User: The target is a GLPGLI family protein from Bacteroidota.

Target sequence: MIKKLITTTFLAFAAVLDVSAQARFFSTIRVEFEKTTSIRQLMKDLQENNSWYEQNKDRYPVSTVDQYIFIGDSTKSLFQPGKETPLDPRAWYRPVGDKNIVYTDYQRGVSISQKPVFEETFLVEDSLQKIKWKITADVRTIAGFDCRKAIGILNDSIAIFAFYTDELMVNGGPEGINGLPGMILGVGIPRLHATWFATKVEVFDVNMNKVKPATKGKKVTRTTLMKTLEAVSREWGSYGSKLLINFVI

Starting minibinder: RRRRRLSDIVRDFSEFLRRFTGSDYRSFFSGDDGDDNLAIFIYAIFQFANENGLSFSTLKALFRALKSLRQ

In silico complex, binder last:
């Protein structure tokens, strides 16, 4: 009797563990992301001596927060604006590059991004962003998932860090950032003073019907978009290209 | 076709810049050629262009007009 009870309890306990393991292997997810941009750090970094910044810092919010939705599986994903965040009444401008719609086809290795840039809308079709990742020993829990930190270089010049979890069988992240062995639940780009962190992950009843590319805009490659923006900003020196990076990620 | 003169756009941007920075745009160009304020000025142009849906040609004309006023 005691051996049968122990065996029955072990099998029931193993069945519970199996259900928990199945949750880790769910292949279709919906993730809510918050993008936080430090306006204070951005304004501070735009000046060498900070005297104007120190006199004017109270005119700006400390940071802005934008909401995004990621929906995807192992084959494809869509990353798009979520619920609109009301503007701070004292911050009467919008962050640039906040309305991107990024579709990724991981099987074909293709990204299709709708990017509003001033008067123009571009439909950027190109290969996946190539990021040279170095996985580190650093760990963090994000949205209830154990994540490992990786450090990378985007577009051969832009430092980026990410946090990914192998508990989710999806290989994507914010803004089409990819290339780690698991779901990316955190991204930081220090040069932009911006981070994207997952606040909620849903793995049940995820609707993949909306995972399709946006169709609006002038069709370009990433290189053609960069050349177009550089031509517009040629007379602005290094500051022009520095500030346009928000449109090309 | 042209709905606004460049002078009107420059005036509107000058008002935008004052609200955005608390300063007249001319103060960003007082000093030597290594003006640290240029980056904030360009950022303000980007914000103005984004919010008003300016064409690339209008954006370039605006920058050139403001740059010439610096001198």
């Amino acid at each position: 009797m005691i051996k049968k009870l122990i065996t029955t309890t072990f099998l029931a306990f193993a069945a519970v563990l199996d259900v928990s393991a199945q949750a880790r292997f769910f292949s279709t997810i919906r993730v809510e992301f918050e993008k936080t941009t430090s306006i204070r750090q951005l304004m501070k970094d735009l000046q060498e001596n900070n005297s104007w910044y120190e006199q004017n810092k109270d005119r700006y919010p400390v940071s802005t927060v934008d909401q995004y939705i990621f929906i995807g599986d192992s084959t494809k994903s869509l990353f798009q604006p979520g619920k609109e965040t009301p503007l701070d009444p004292r911050a009467w401008y919008r962050p640039v590059g906040d309305k991107n719609i990024v579709y990724t086809d991981y099987q074909r290795g293709v990204s299709i991004s709708q990017k509003p840039v001033f008067e123009e809308t571009f439909l950027v079709e190109d290969s996946l962003q190539k990021i040279k990742w170095k996985i580190t020993a650093d760990v963090r829990t994000i949205a209830g998932f154990d994540c490992r930190k990786a450090i990378g270089i985007l577009n051969d010049s832009i430092a980026i860090f990410a946090f990914y979890t192998d508990e989710l069988m999806v290989n994507g992240g914010p803004e089409g950032i990819n290339g780690l062995p698991g779901m990316i639940l955190g991204v930081g780009i220090p040069r932009l003073h911006a981070t994207w962190f997952a606040t909620k992950v849903e793995v049940f009843d995820v609707n993949m019907n909306k995972v399709k590319p946006a169709t609006k805009g002038k069709k370009v490659t990433r290189t053609t978009l960069m050349k177009t923006l550089e031509a517009v900003s040629r007379e602005w020196g290094s500051y022009g290209s520095k500030l346009l990076i928000n449109f090309v990620i | 076709r042209r709905r606004r003169r460049l002078s009107d756009i420059v005036r509107d941007f000058s008002e935008f810049l004052r609200r955005f920075t608390g300063s007249d745009y001319r103060s960003f160009f007082s000093g030597d050629d290594g003006d640290d304020n240029l980056a904030i000025f360009i950022y303000a142009i980007f914000q103005f262009a984004n919010e008003n849906g300016l064409s690339f040609s209008t954006l370039k004309a605006l920058f050139r007009a403001l740059k010439s006023l610096r001198q």

All structures here are predictions, and the binding outcomes are computed from them, not measured.

The first trial is A49->V/N50->Y, in the binder's third helix. Both old residues touch target F118, and N50 also meets target V96. What happens?

Advisor: Predicted binding is weaker, and the binder has no reliable placement. The larger side chains may crowd target F118, though their effects cannot be separated. The starting design remains the reference.

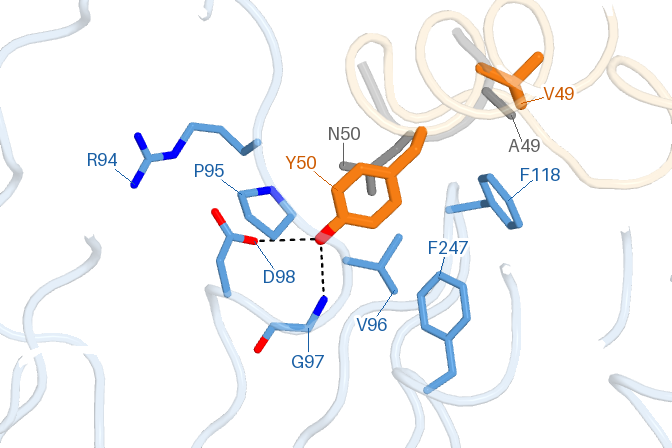
A49->V/N50->Y near target V96 and F118, with old side chains gray, new ones orange and target residues blue. Here and below, any dashes link polar atoms that lie close in one sampled model; a bond that most other predictions lack is treated as absent in the text.

User: What about I40->S/L59->G? Binder I40 rests against target L46, Q47 and W52, while L59, in helix 4, meets target F118 and W236.

Advisor: The pair is predicted to destabilize the complex, leaving the pose uncertain. Both substitutions remove hydrophobic packing, and glycine may also loosen the helix.

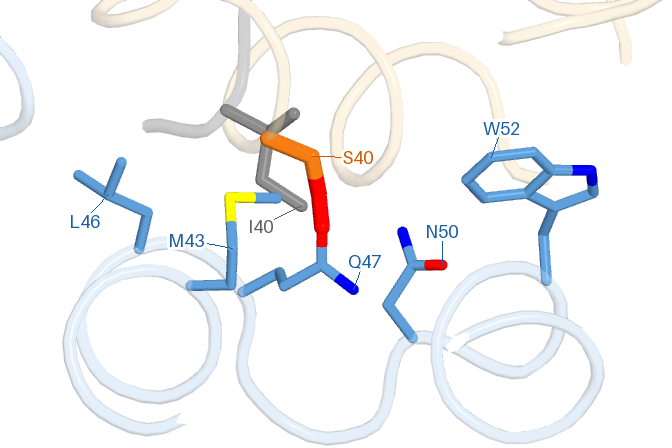
I40->S with target L46, Q47 and W52.

User: Binder Y43, in helix 3, lies against target M43, L46 and L243. How does Y43->F fare?

Advisor: Computed binding is about the same, so the reference stays. The phenylalanine keeps those partners and adds target W92 and Y93, while binder F28 loses target W52. The hydroxyl appears dispensable.

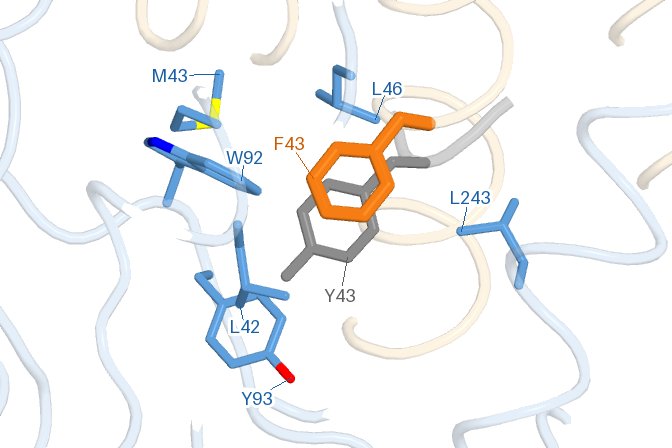
Y43->F among target M43, L46, W92, Y93 and L243.

User: And T21->L, in helix 1, where the threonine touches target W52?

Advisor: Computed binding goes up, and this becomes the reference. The partner is still target W52, but leucine probably covers its aromatic ring better than a small, polar threonine does.

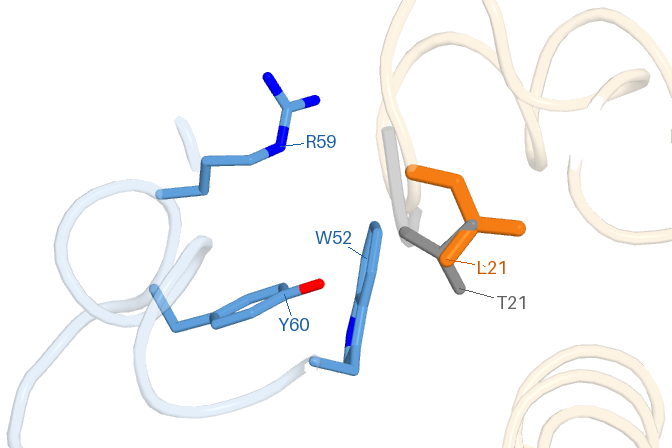
T21->L beside target W52, R59 and Y60.

User: Next is N50->R/L54->W. Binder N50 touches target F118, and loop residue L54 forms a backbone hydrogen bond with target E119.

Advisor: Predicted binding is much weaker, with no dependable pose. Tryptophan could make the same backbone bond, so the added bulk at either position is a plausible cause.

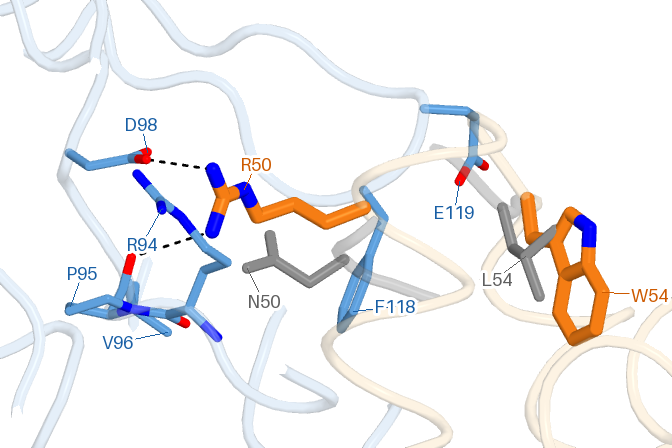
N50->R/L54->W near target V96, F118 and E119.

User: What does F20->M/L54->F do? Binder F20, in helix 1, contacts target M43, Y60 and W92 and hydrogen-bonds to Y60 through the backbone. L54 has its bond to target E119.

Advisor: This is far inferior by the score, and the binding mode is unresolved. Losing the ring at 20 may cost packing, or a ring at 54 may disturb the loop.

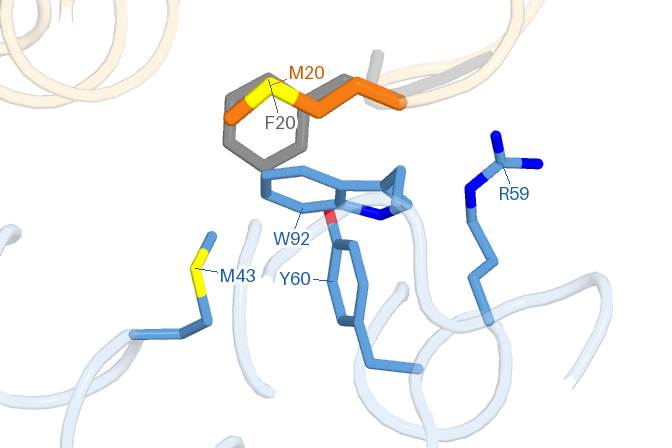
F20->M with target M43, Y60 and W92.

User: Binder G22 sits in a loop and only grazes target R59. What about G22->A?

Advisor: Computed binding goes down sharply, and no convincing complex forms. So faint a contact does not explain that. Glycine may allow a backbone turn that alanine strains.

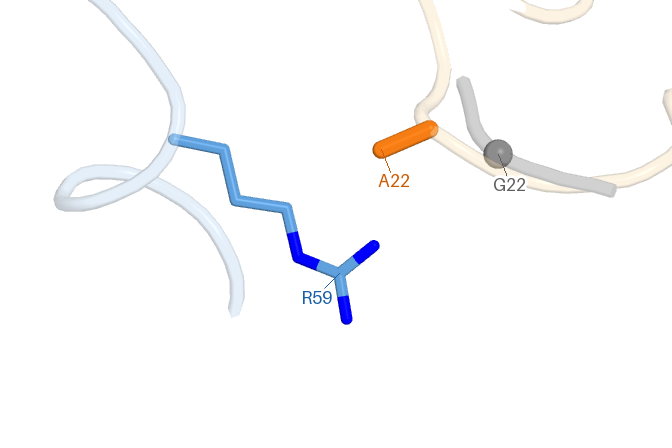
G22->A near target R59.

User: Now E51->D/F56->Y. Binder E51 brushes target W92, while F56, in helix 4, nestles among target V117, F118, E120, F122, T228 and V232.

Advisor: The pair is predicted to be harmful. D51 gains a salt bridge to target R94, but Y56 shifts toward target V232, E235 and W236, hydrogen-bonding to the last two and, through the backbone, to E119. Binder F20 also loses target M43 and Y60. The hydroxyl may draw the ring out of its largely hydrophobic pocket, at a cost the polar bonds do not repay.

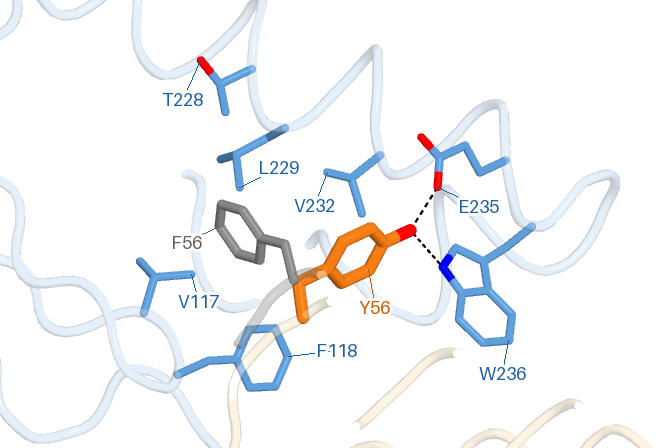
F56->Y with target V117, F118, V232, E235 and W236.

User: How about F16->S/F20->V? Both helix 1 rings touch target W92, and F20 also reaches target M43 and Y60.

Advisor: It is predicted to destabilize the complex severely, and the binder's position becomes unclear. Removing both rings probably strips much of the cover from target W92.

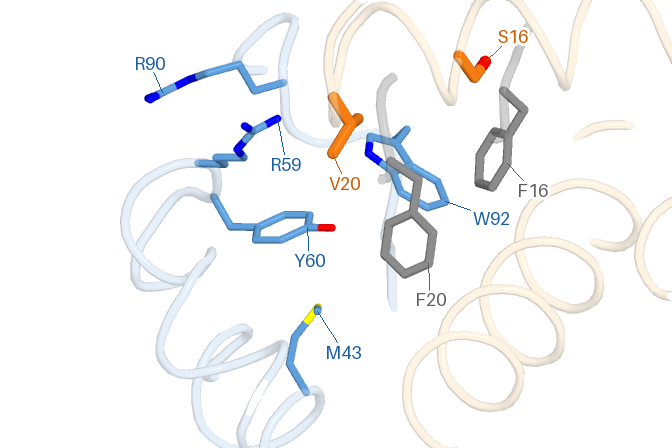
F16->S/F20->V near target M43, Y60 and W92.

User: And R1->S/F20->G? Binder R1 has no lasting target contact, and F20 has the partners just described.

Advisor: Predicted binding is weaker. G20 retains only the backbone bond to target Y60, while binder L21 and A44 pick up target W92. Lost ring packing is the likely cost. Since a pose survives with no side chain at 20, the partner substitutions may have contributed to the larger drops with methionine and valine.

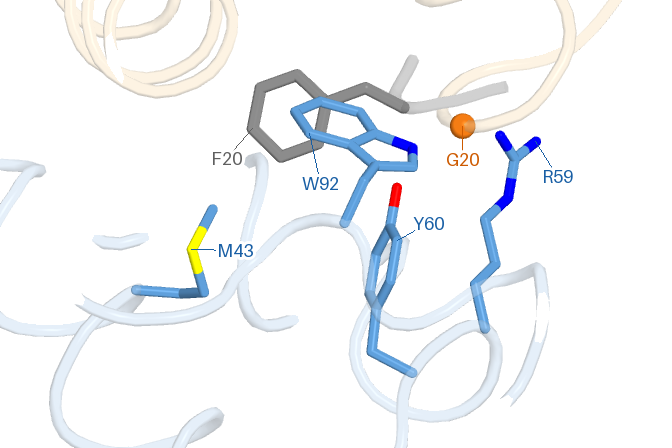
F20->G with target M43, Y60 and W92.

User: What follows from F46->D/L54->V? Binder F46, in helix 3, sits against target F118, W236 and L243, and L54 bonds to the backbone of target E119.

Advisor: Computed binding goes down steeply, with no trustworthy pose. Burying a charge among hydrophobic residues is probably costly. Still, every replacement of L54 so far accompanies a large drop, so valine may share the blame.

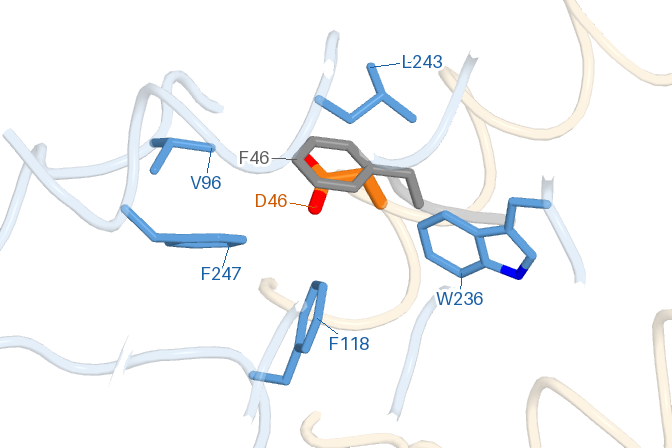
F46->D, laid onto the reference pose, among target F118, W236 and L243.

User: Then F46->Y/L59->F? Both old binder residues contact target F118 and W236, and F46 also touches target L243.

Advisor: Predicted binding is far weaker, and the binder finds no settled position. Enlarging two side chains against the same target rings may overfill the space.

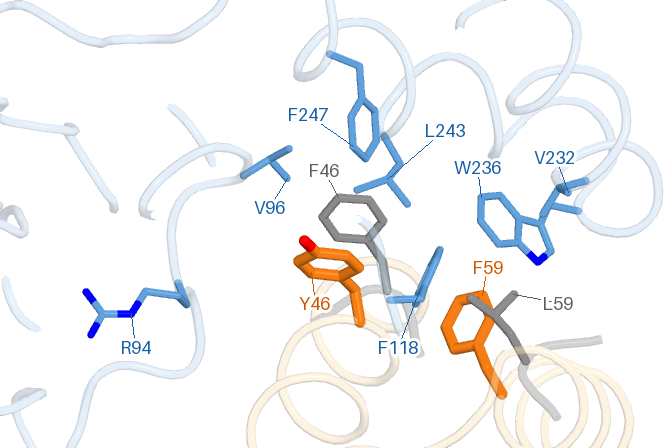
F46->Y/L59->F around target F118, W236 and L243.

User: Consider L21->F/A39->V. Binder L21 touches target W52, and A39, in helix 3, touches target L46 and Y239.

Advisor: The variant is inferior by the score. F21 keeps target W52 and adds W92 and a backbone bond to R59, while V39 keeps the alanine's partners. Binder F20 loses target M43 and Y60, so the added bulk may displace helix 1.

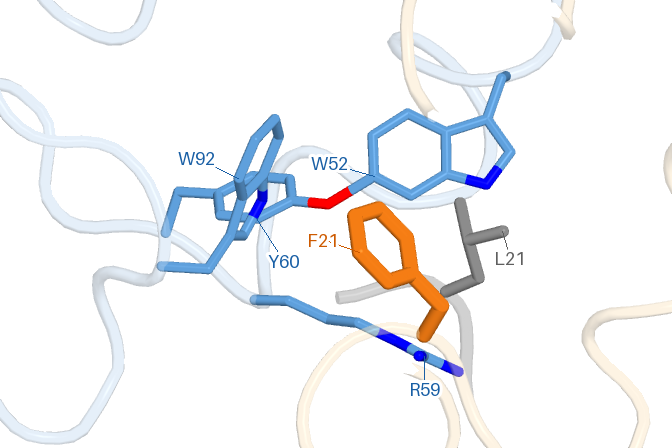
L21->F with target W52, R59 and W92.

User: What of I40->T/G53->Y? Binder I40 lies against target Q47 and W52, and loop residue G53 skims target F118 and E119.

Advisor: Computed binding goes down. T40 hydrogen-bonds to target Q47 but leaves W52, and binder N37 loses its own bond to Q47. Y53 rests on target F118. As with serine earlier, a polar residue at 40 may be a poor trade for hydrophobic packing, though neither is tested alone.

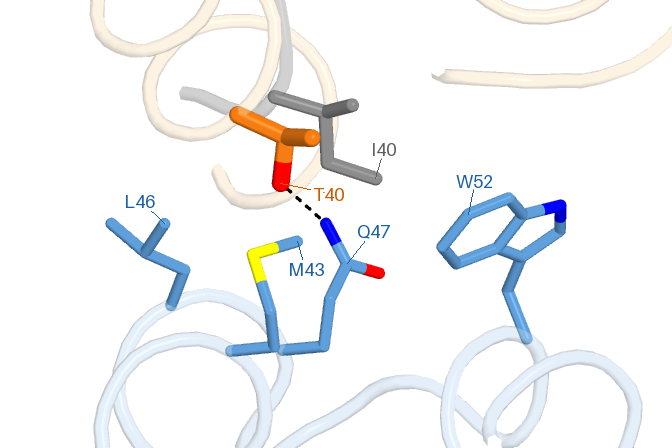
I40->T with target L46, Q47 and W52.

User: And F46->V/G53->R? Binder F46 contacts target F118, W236 and L243, while G53 hardly reaches target F118 and E119.

Advisor: This is predicted to stabilize the complex and becomes the reference. V46 keeps target F118 and W236, trading L243 for L244 and F247. R53 lies along target F118 and E119 and hydrogen-bonds to T121 and the backbone of F118, E119 and E120. Valine may fit compactly without burying a polar group, while arginine supplies donors for backbone carbonyls. Neither can be credited alone.

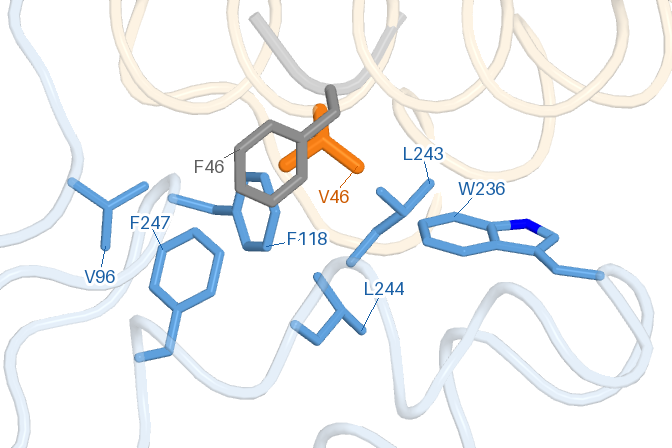
F46->V among target F118, W236, L244 and F247.

User: How does D36->A/F63->Y compare? Binder D36, in helix 3, sits near the like-charged target E48, and F63, in helix 4, rests on target E235 and W236.

Advisor: The pair is predicted to be harmless but brings no gain, so the reference stays. A36 scarcely touches target E48, and Y63 keeps the ring's contacts while hydrogen-bonding to the backbone of target E235. Neither the repulsion nor the new bond seems decisive, unless opposing effects cancel.

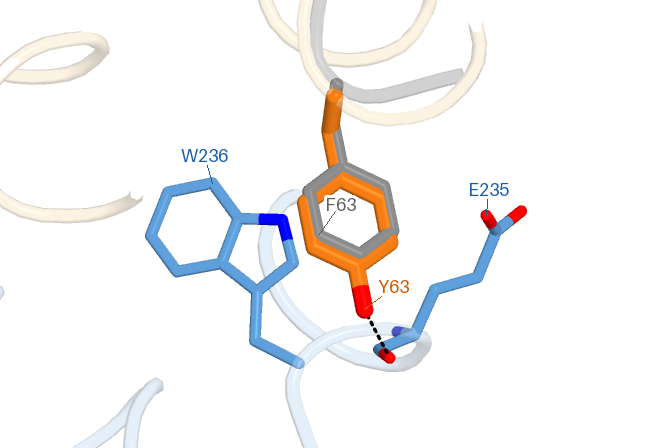
F63->Y beside target E235 and W236.

User: What about Y43->A/L59->I? Binder Y43 now touches target L42, L46 and L243 and hydrogen-bonds to Y93. L59 meets target F118, V232 and W236.

Advisor: Predicted binding is stronger, making this the reference. A43 contacts target L46, Y93 and L243, and I59 keeps target F118 and W236. Binder F20 and L21 gain target W92, although F20 loses M43 and Y60, and binder D33 bonds to target N49. Removing the large ring may let the helix settle closer, but isoleucine could also contribute.

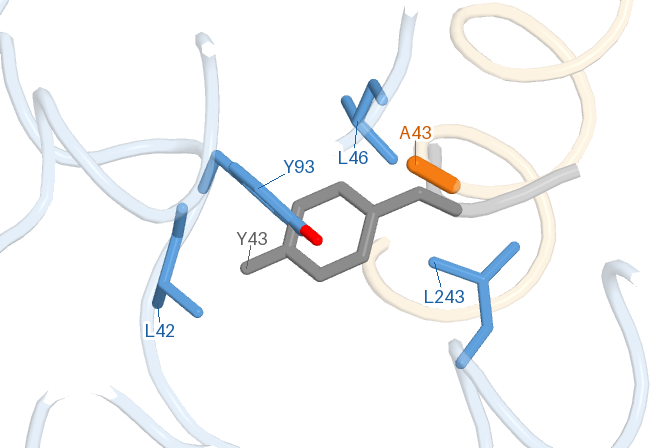
Y43->A among target L42, L46, Y93 and L243.

User: And F63->Y alone, where the binder's ring lies against target E235 and W236?

Advisor: Computed binding is essentially unchanged, and the reference stays. The bond to the backbone of target E235 reappears, while binder A39 loses target L46. The hydroxyl may simply exchange a bond to water for one to protein.

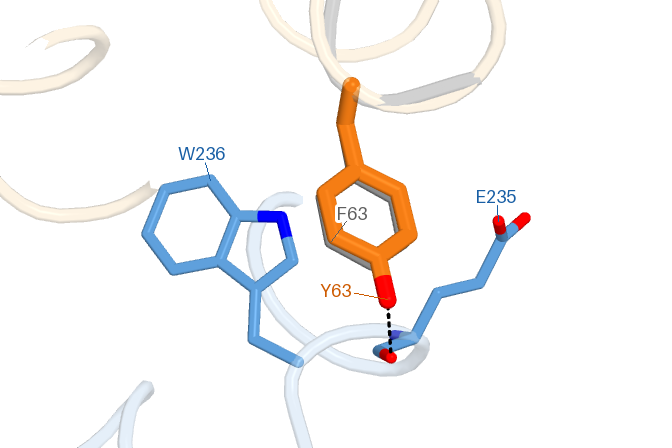
F63->Y with target E235 and W236.

User: Which design is best overall?

Advisor: The one carrying T21->L/Y43->A/F46->V/G53->R/L59->I. It is far superior to the start by the score, and its interface is predicted with confidence.

Final sequence: RRRRRLSDIVRDFSEFLRRFLGSDYRSFFSGDDGDDNLAIFIAAIVQFANENRLSFSTIKALFRALKSLRQ

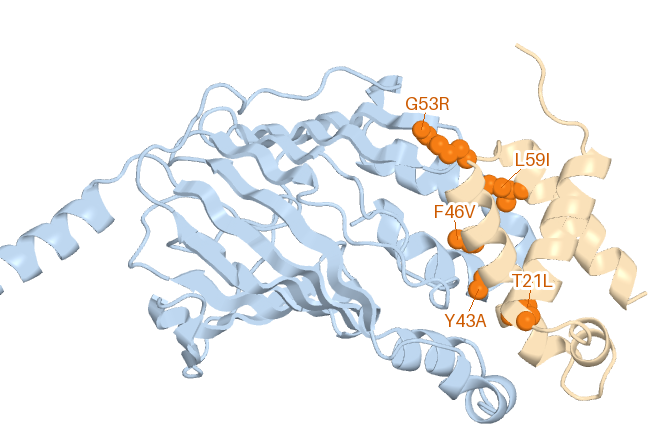
The whole final complex, with the target pale blue, the binder pale orange and side chains that differ from the start as orange spheres.

User: What does this target want from a binder?

Advisor: The predictions favor a hydrophobic core of modest side chains, though most evidence comes from paired substitutions. That means binder A43 against target L46, Y93 and L243, and V46 and I59 against target F118 and W236. Around these, they favor binder F16 and F20 on target W92, L21 and I40 on target W52, and F56 in the pocket by target F122 and V232. Binder 63 accepts phenylalanine or tyrosine.

At the rim, the best design has binder R53 bonding to the target backbone from F118 to E120, and salt bridges from binder E51 to target R94 and binder R64 to target E235.

The predictions favor keeping binder G22 and, less certainly, L54. They disfavor charge at binder 46, polar residues at 40, tyrosine at 56, glycine or a ring at 59, and extra bulk at 49 and 50. An added hydrogen bond does not by itself raise predicted binding, particularly when hydrophobic packing is lost.